Researcher: The surface this nanobody covers is a patch of loops, strands and helix on the FKBP-type domain of mouse peptidyl-prolyl isomerase FKBP10.

The target sequence is: GDFVRYHYNGTFEDGKKFDSSYDRSTLVAIVVGVGRLITGMDRGLMGMCVNERRRLIVPPHLGYGSIGVAGLIPPDATLYFDVVLLDVW

The starting binder is: QVQLVESGGGVVQPGRSLRLSCAASGFTFSKTNMGWYRQAPGKQRELVASIRSDGSSTYYADSVKGRFTISRDNSKNTMYLQMNSLKPEDTAVYYCAKVDFSDGGLADFVWGQGTQVTVSS

Co-folded model of the target and the binder:
Amino acid sequence: GDFVRYHYNGTFEDGKKFDSSYDRSTLVAIVVGVGRLITGMDRGLMGMCVNERRRLIVPPHLGYGSIGVAGLIPPDATLYFDVVLLDVW
Amino acid sequence: QVQLVESGGGVVQPGRSLRLSCAASGFTFSKTNMGWYRQAPGKQRELVASIRSDGSSTYYADSVKGRFTISRDNSKNTMYLQMNSLKPEDTAVYYCAKVDFSDGGLADFVWGQGTQVTVSS
């Protein structure tokens, strides 16, 4: 239920980037633990400390599944998130 | 308001071709990745093909590789799906989709109403 602010890089297993908050120069600000994030990210952010770095490995069933995201995430993709938590409210 | 309108579906015999169009409005089409999904009766909606905003990269499901070609014309705000060598298993409602990326990894889909493709003898 906490508000957090974080940066992330999202990559596929081969290291190809699919998304990054750094590319937008804007922190992600969101409530965690309430289902507003894909399950792997929601769980992976819980319990992080301010300035903690964490690598999250998100299998398809905890990410975007077989539906994927057109133009970004193919079906059944495992996703790698490198997250830096910057703030907790 | 975002609108996606699919057209070009119909009833065709196996081995024939159809070309689907998706007319888009209400957003900056040229900066938006787009995709075609399909849903057969009793099945989950599946990604068929997708194309990046600048046309630089495409994806195809294994079941359609070599038969389907996705394209876009950013000057007309239109995405296309050329479907060749159609098979009965391609029978489905075909949906145009755009995805609004939300911070934190969520994706917000906007779907058209769909166009029916029926392949039968």

Modeller: All structures and outcomes here are computed predictions, not measurements. Numbering runs sequentially along each chain, without an antibody scheme.

Researcher: Does V99L, in the binder's CDR3, damage the interface?

Modeller: Yes, binding likely suffers, so V99 stays. Leucine adds a carbon and moves the branch point outward, but neither design can be placed reliably on the target, so contacts offer no explanation.

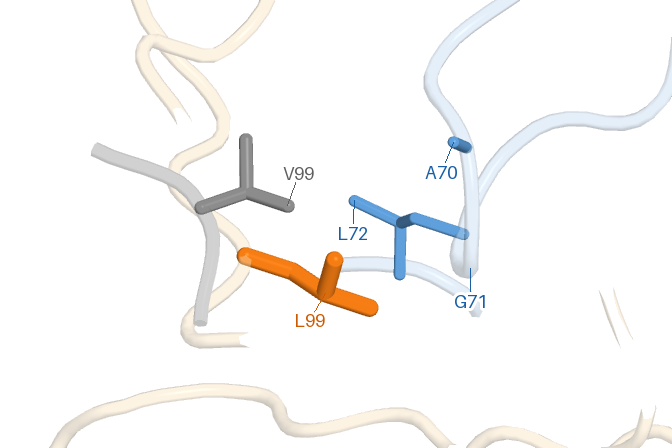
V99L near target A70, G71 and L72, with the old side chain overlaid in gray, the new one orange and target residues blue. Dashes in these pictures mark polar contacts in a single prediction; the text follows the consensus of the predictions, so the two can differ.

Researcher: Does F101L, also in CDR3, reduce affinity?

Modeller: No, it raises predicted affinity greatly and is carried forward. The binder now takes a defined position, with L101 against target V69. A smaller, nonaromatic side chain may fit where the ring cannot.

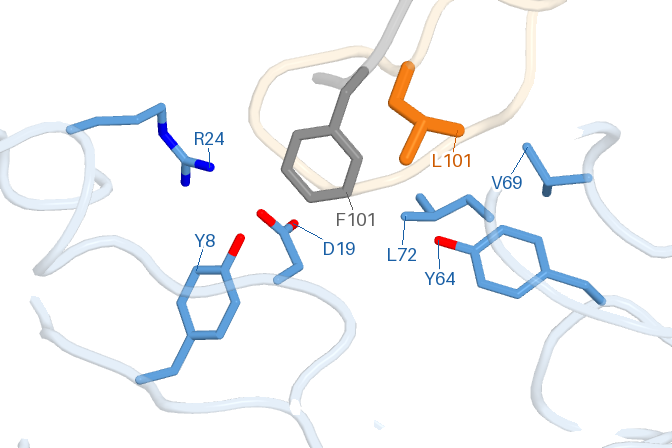
F101L among target D19, Y64, V69 and L72.

Researcher: Is N33M in CDR1, with Y59I in CDR2, harmful or helpful?

Modeller: Very harmful, the predictions say. Binder N33 lies against target G71, and binder Y59 against target P74 and P75, whereas the mutant has no dependable placement. Either edit could be responsible.

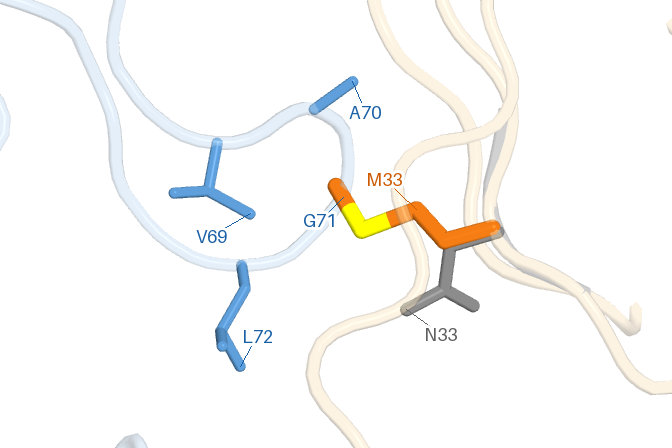
N33M overlaid on the earlier pose, near target A70 and G71.

Researcher: Is F109N in CDR3 an improvement or a regression?

Modeller: A large predicted regression. Binder F109 rests on target I67, and with asparagine the binding position becomes uncertain. A small polar amide probably cannot replace the ring's hydrophobic cover.

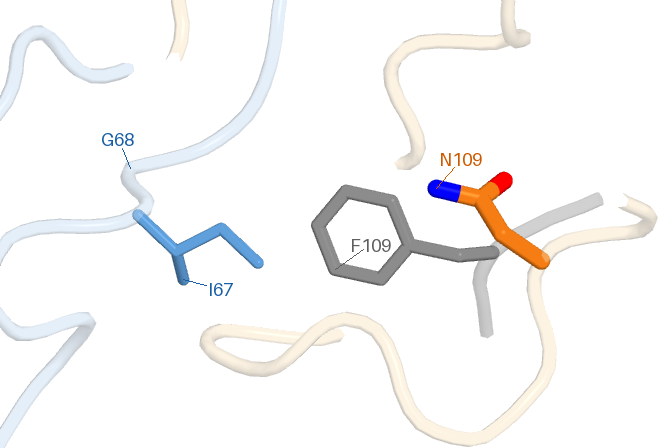
F109N overlaid on the earlier pose, beside target I67 and G68.

Researcher: Do V99T and L101V together damage the interface?

Modeller: Yes, binding likely suffers badly. Both original CDR3 residues press on target V69, and the mutant finds no clear fit. Threonine adds polarity and valine shortens the reach, either of which might spoil that hydrophobic cluster.

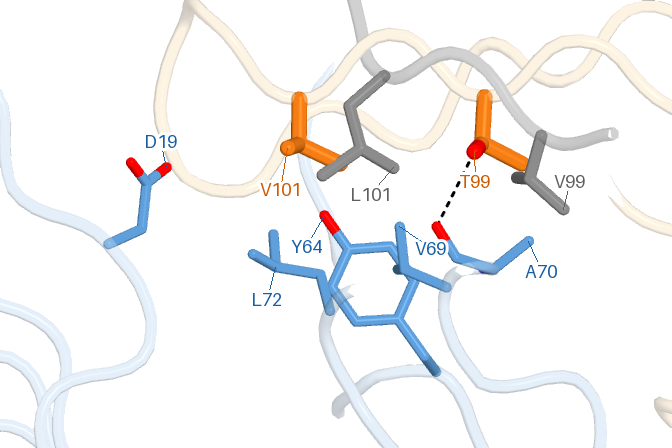
V99T and L101V near target Y64, V69 and A70.

Researcher: Does N33Q, with T58L in CDR2, reduce affinity?

Modeller: Yes, predicted affinity falls sharply. Target G71 meets binder N33 closely and binder T58 only lightly, and the mutant cannot be placed with confidence. Larger side chains may crowd this loop, but their effects are not separated.

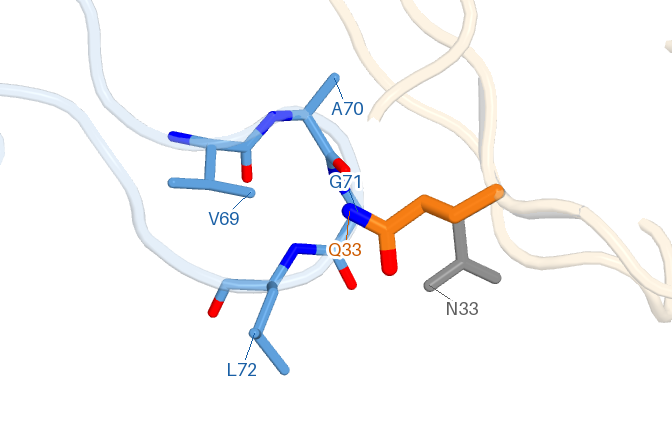
N33Q overlaid on the earlier pose, near target G71 and L72.

Researcher: Is G104K with L106F, both in CDR3, harmful or helpful?

Modeller: Strongly harmful, as modelled. Binder G104 shares a backbone hydrogen bond with target I38, while binder L106 sits against target R36, L37 and I38. The mutant lacks a reliable arrangement, perhaps because of added bulk at one or both positions.

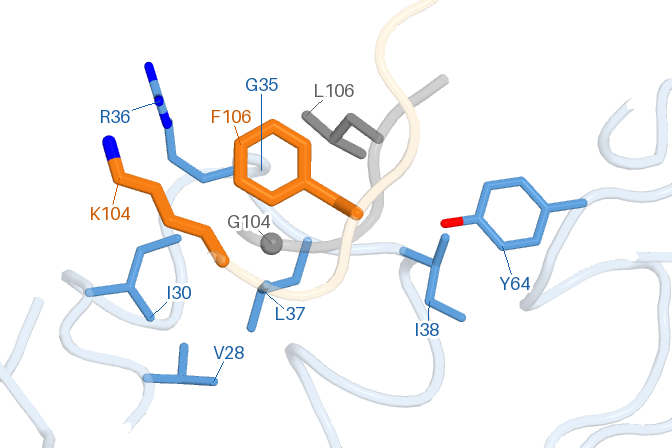
G104K and L106F near target R36, L37 and I38.

Researcher: Is Y59I alone an improvement or a regression over the best design so far?

Modeller: A large regression in predicted binding. The binder's tyrosine lies on target P74 and P75, and replacing it is enough to leave the complex ill defined. Aromatic rings stack well on prolines, which branched isoleucine probably cannot imitate.

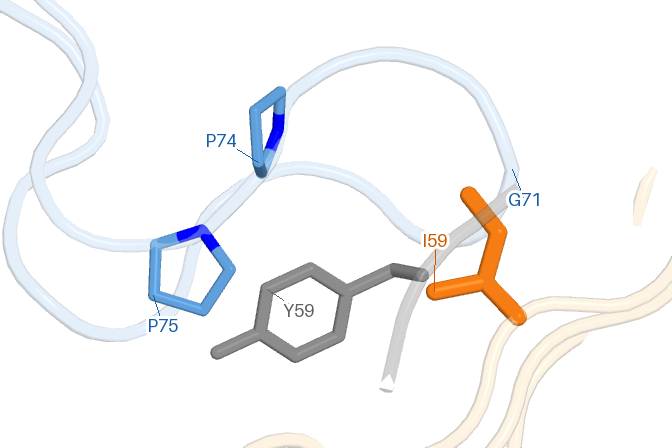
Y59I beside target G71, P74 and P75.

Researcher: Does D103G in CDR3 damage the interface?

Modeller: Yes, binding likely suffers greatly. Binder D103 only grazes target V28, so contacts do not explain why the mutant has no settled position. Glycine might make the loop too flexible.

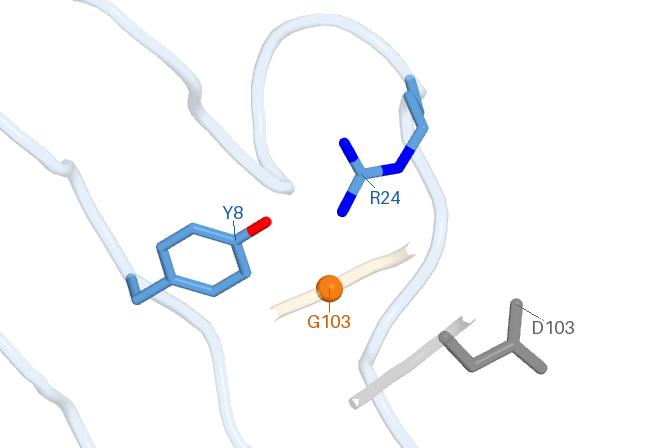
D103G overlaid on the earlier pose, near target Y8 and R24.

Researcher: Does the neighbouring S102D reduce affinity?

Modeller: No, it raises computed affinity and is kept. Binder S102 brushes target R36, while D102 has no lasting contact. Elsewhere, binder L101 gains target Y64 and L72, and binder G104 loses its hydrogen bond to target I38. The benefit may come indirectly, from a shift in CDR3.

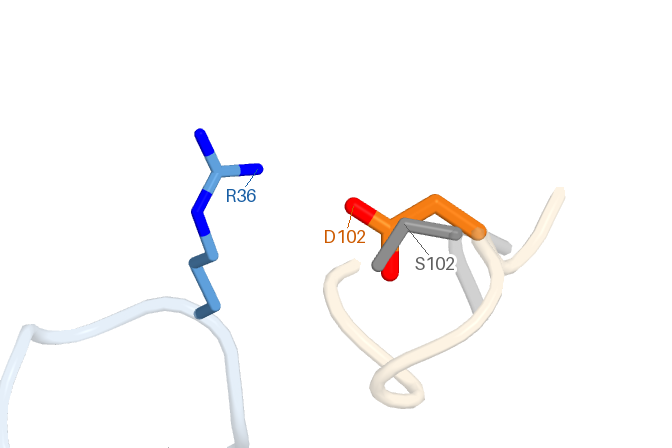
S102D near target R36.

Researcher: Is M34W in CDR1 harmful or helpful?

Modeller: Harmful, by prediction. Methionine skims target A70, and tryptophan skims target A70 and G71, which explains little. The large ring may disturb the nanobody's own packing.

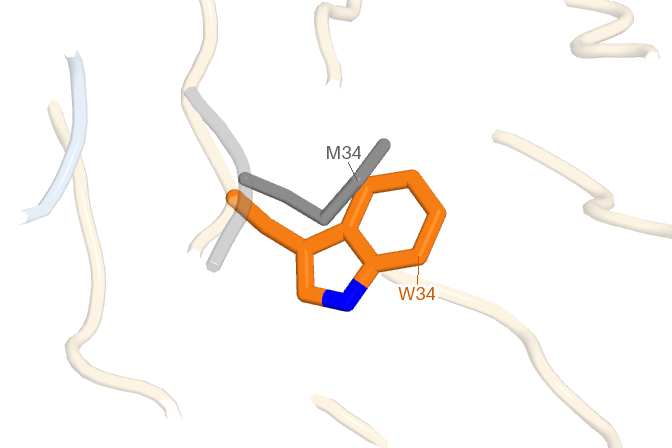
M34W, with no target residue close enough to draw.

Researcher: Is G104Q an improvement or a regression?

Modeller: A predicted regression, despite new contacts. Glycine lightly touches target I30 and R36 through I38; glutamine rests on target V28 and I30 and hydrogen-bonds to the A29 backbone. Binder L101, D103 and A107 gain target D19, R24 and Y64, respectively. However, binder L101 loses target Y64 and binder L106 loses target I38, and those hydrophobic losses may outweigh the gains.

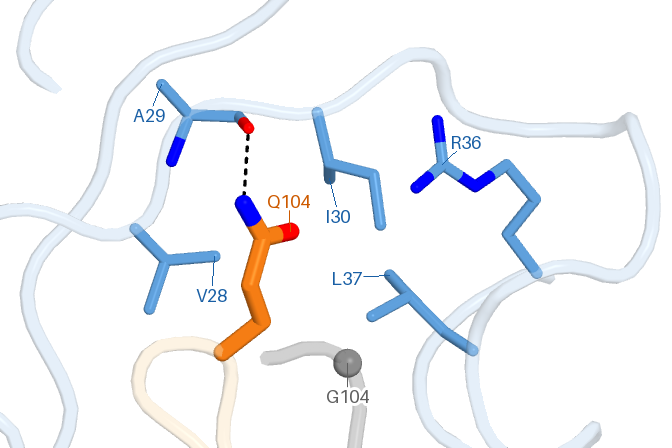
G104Q beside target V28, A29 and I30.

Researcher: Do G105I and F109W, both in CDR3, damage the interface?

Modeller: Yes, binding likely suffers severely. The binder's G105 backbone hydrogen-bonds to target Y64, and its F109 covers target I67. The mutant has no trustworthy placement, and either larger side chain could be too bulky.

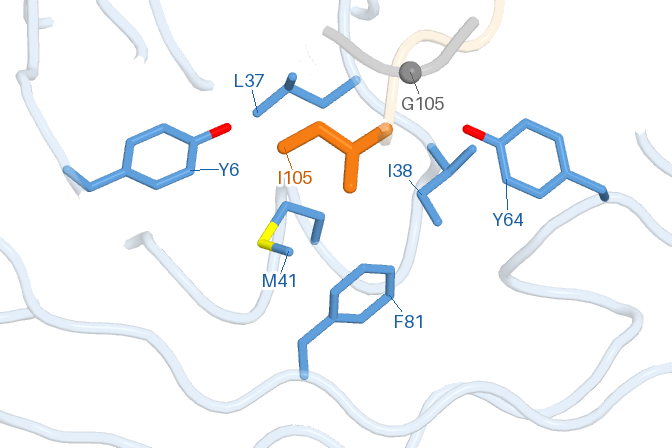
G105I among target L37, I38, Y64 and F81.

Researcher: Does G104K with A107P, again in CDR3, reduce affinity?

Modeller: No, predicted affinity rises, and both edits are kept. Faint contacts become close ones: binder K104 meets target V28, I30 and L37, presumably through its hydrocarbon stem, and binder P107 meets target Y64. Binder L101 adds target F18 and D19, and the binder's D103 backbone hydrogen-bonds to target R24, though binder L106 loses target R36. Proline may stiffen the loop, but neither edit can take sole credit.

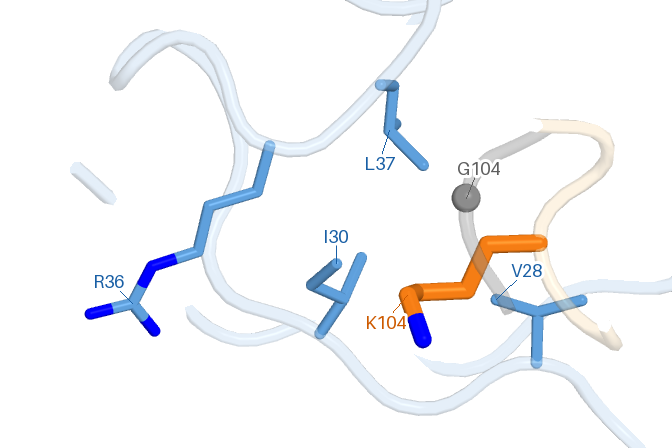
G104K beside target V28, I30 and L37.

Researcher: Is F109Y harmful or helpful?

Modeller: Neither; it is predicted to be roughly neutral, so F109 stays. Tyrosine still covers target I67 and adds a hydrogen bond to the target's G68 backbone, which may only repay the cost of stripping water from the hydroxyl.

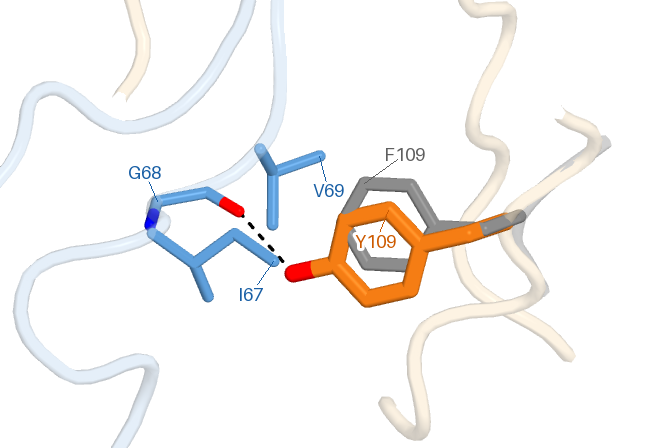
F109Y beside target I67, G68 and V69.

Researcher: Is G105Y an improvement or a regression?

Modeller: A large regression, as computed. Glycine's backbone hydrogen-bonds to target Y64, whereas the mutant's position is unresolved. Such a close approach probably leaves no room for a ring.

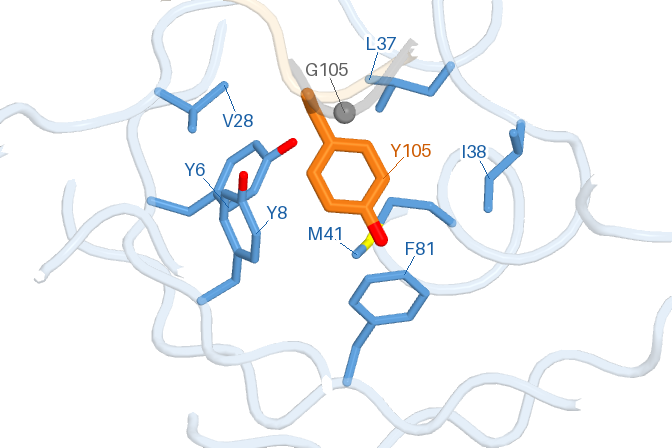
G105Y among target Y6, Y8, L37 and F81.

Researcher: Does pairing D103I with G105Y damage the interface?

Modeller: Yes, binding likely suffers heavily. Binder D103 lies against target R24 and hydrogen-bonds to it through its backbone, as binder G105 does to target Y64. No convincing complex remains, but G105Y does that alone, so the effect of D103I is unknown.

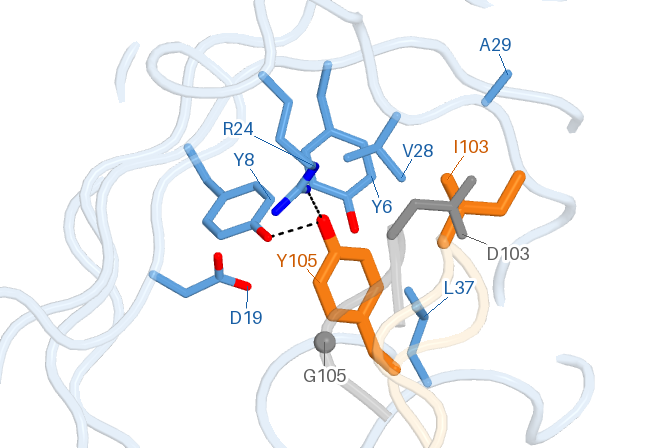
D103I and G105Y near target Y8, R24 and V28.

Researcher: Does L101V alone reduce affinity?

Modeller: Yes, expected affinity drops steeply. Binder L101 reaches target F18, D19, Y64, V69 and L72, and with valine the binder has no clear position. Valine is probably too short to span them.

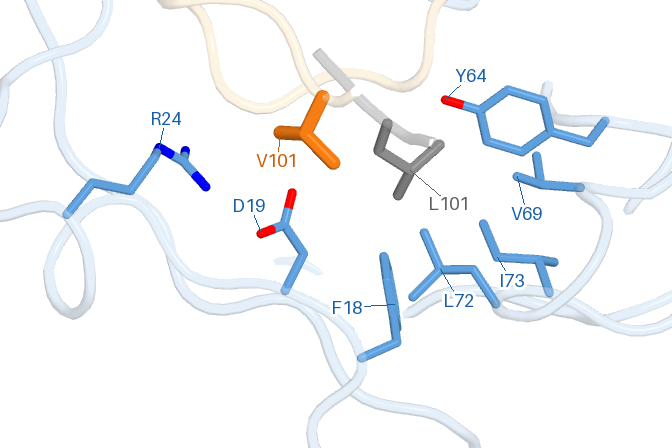
L101V among target F18, D19, Y64, V69 and L72.

Researcher: Which design is best overall?

Modeller: The one carrying F101L, S102D, G104K and A107P. Its predicted binding is far better than the starting binder's, with moderate confidence in the interface.

Its sequence is: QVQLVESGGGVVQPGRSLRLSCAASGFTFSKTNMGWYRQAPGKQRELVASIRSDGSSTYYADSVKGRFTISRDNSKNTMYLQMNSLKPEDTAVYYCAKVDLDDKGLPDFVWGQGTQVTVSS

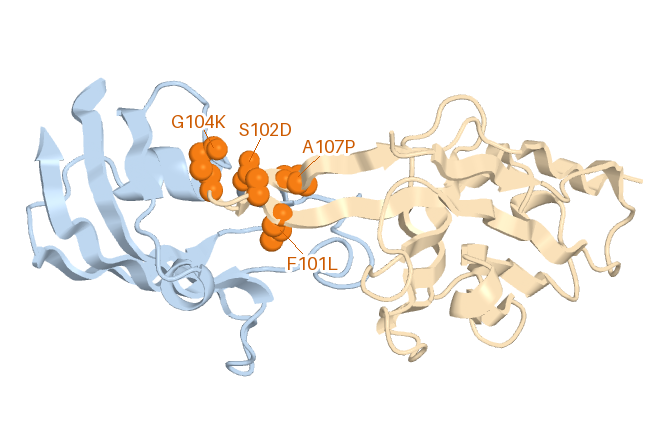
The final complex, with the target pale blue, the binder pale orange and side chains changed from the start as orange spheres.

Researcher: What does this target want from a binder?

Modeller: The predictions favor a largely hydrophobic CDR3 surface, with leucine at binder position 101, where both phenylalanine and valine fare far worse. They favor aromatic rings at binder 59, against target P74 and P75, and at binder 109, against target I67, where phenylalanine or tyrosine serves. They also favor glycine at 105, aspartate at 102, and K104 together with P107.

Binder V99 and L106 add hydrophobic packing, while binder N33, S50 and Y37 hydrogen-bond to the backbone of the target's I67 to G71 loop. Framework L47 and W111 lean on that loop too, though neither is varied.

The predictions argue against bulk at binder 105, tryptophan at 34, leucine at 99, glycine at 103, and removing either aromatic ring. Glutamine at 104 suggests also avoiding new contacts that come at the expense of existing hydrophobic packing.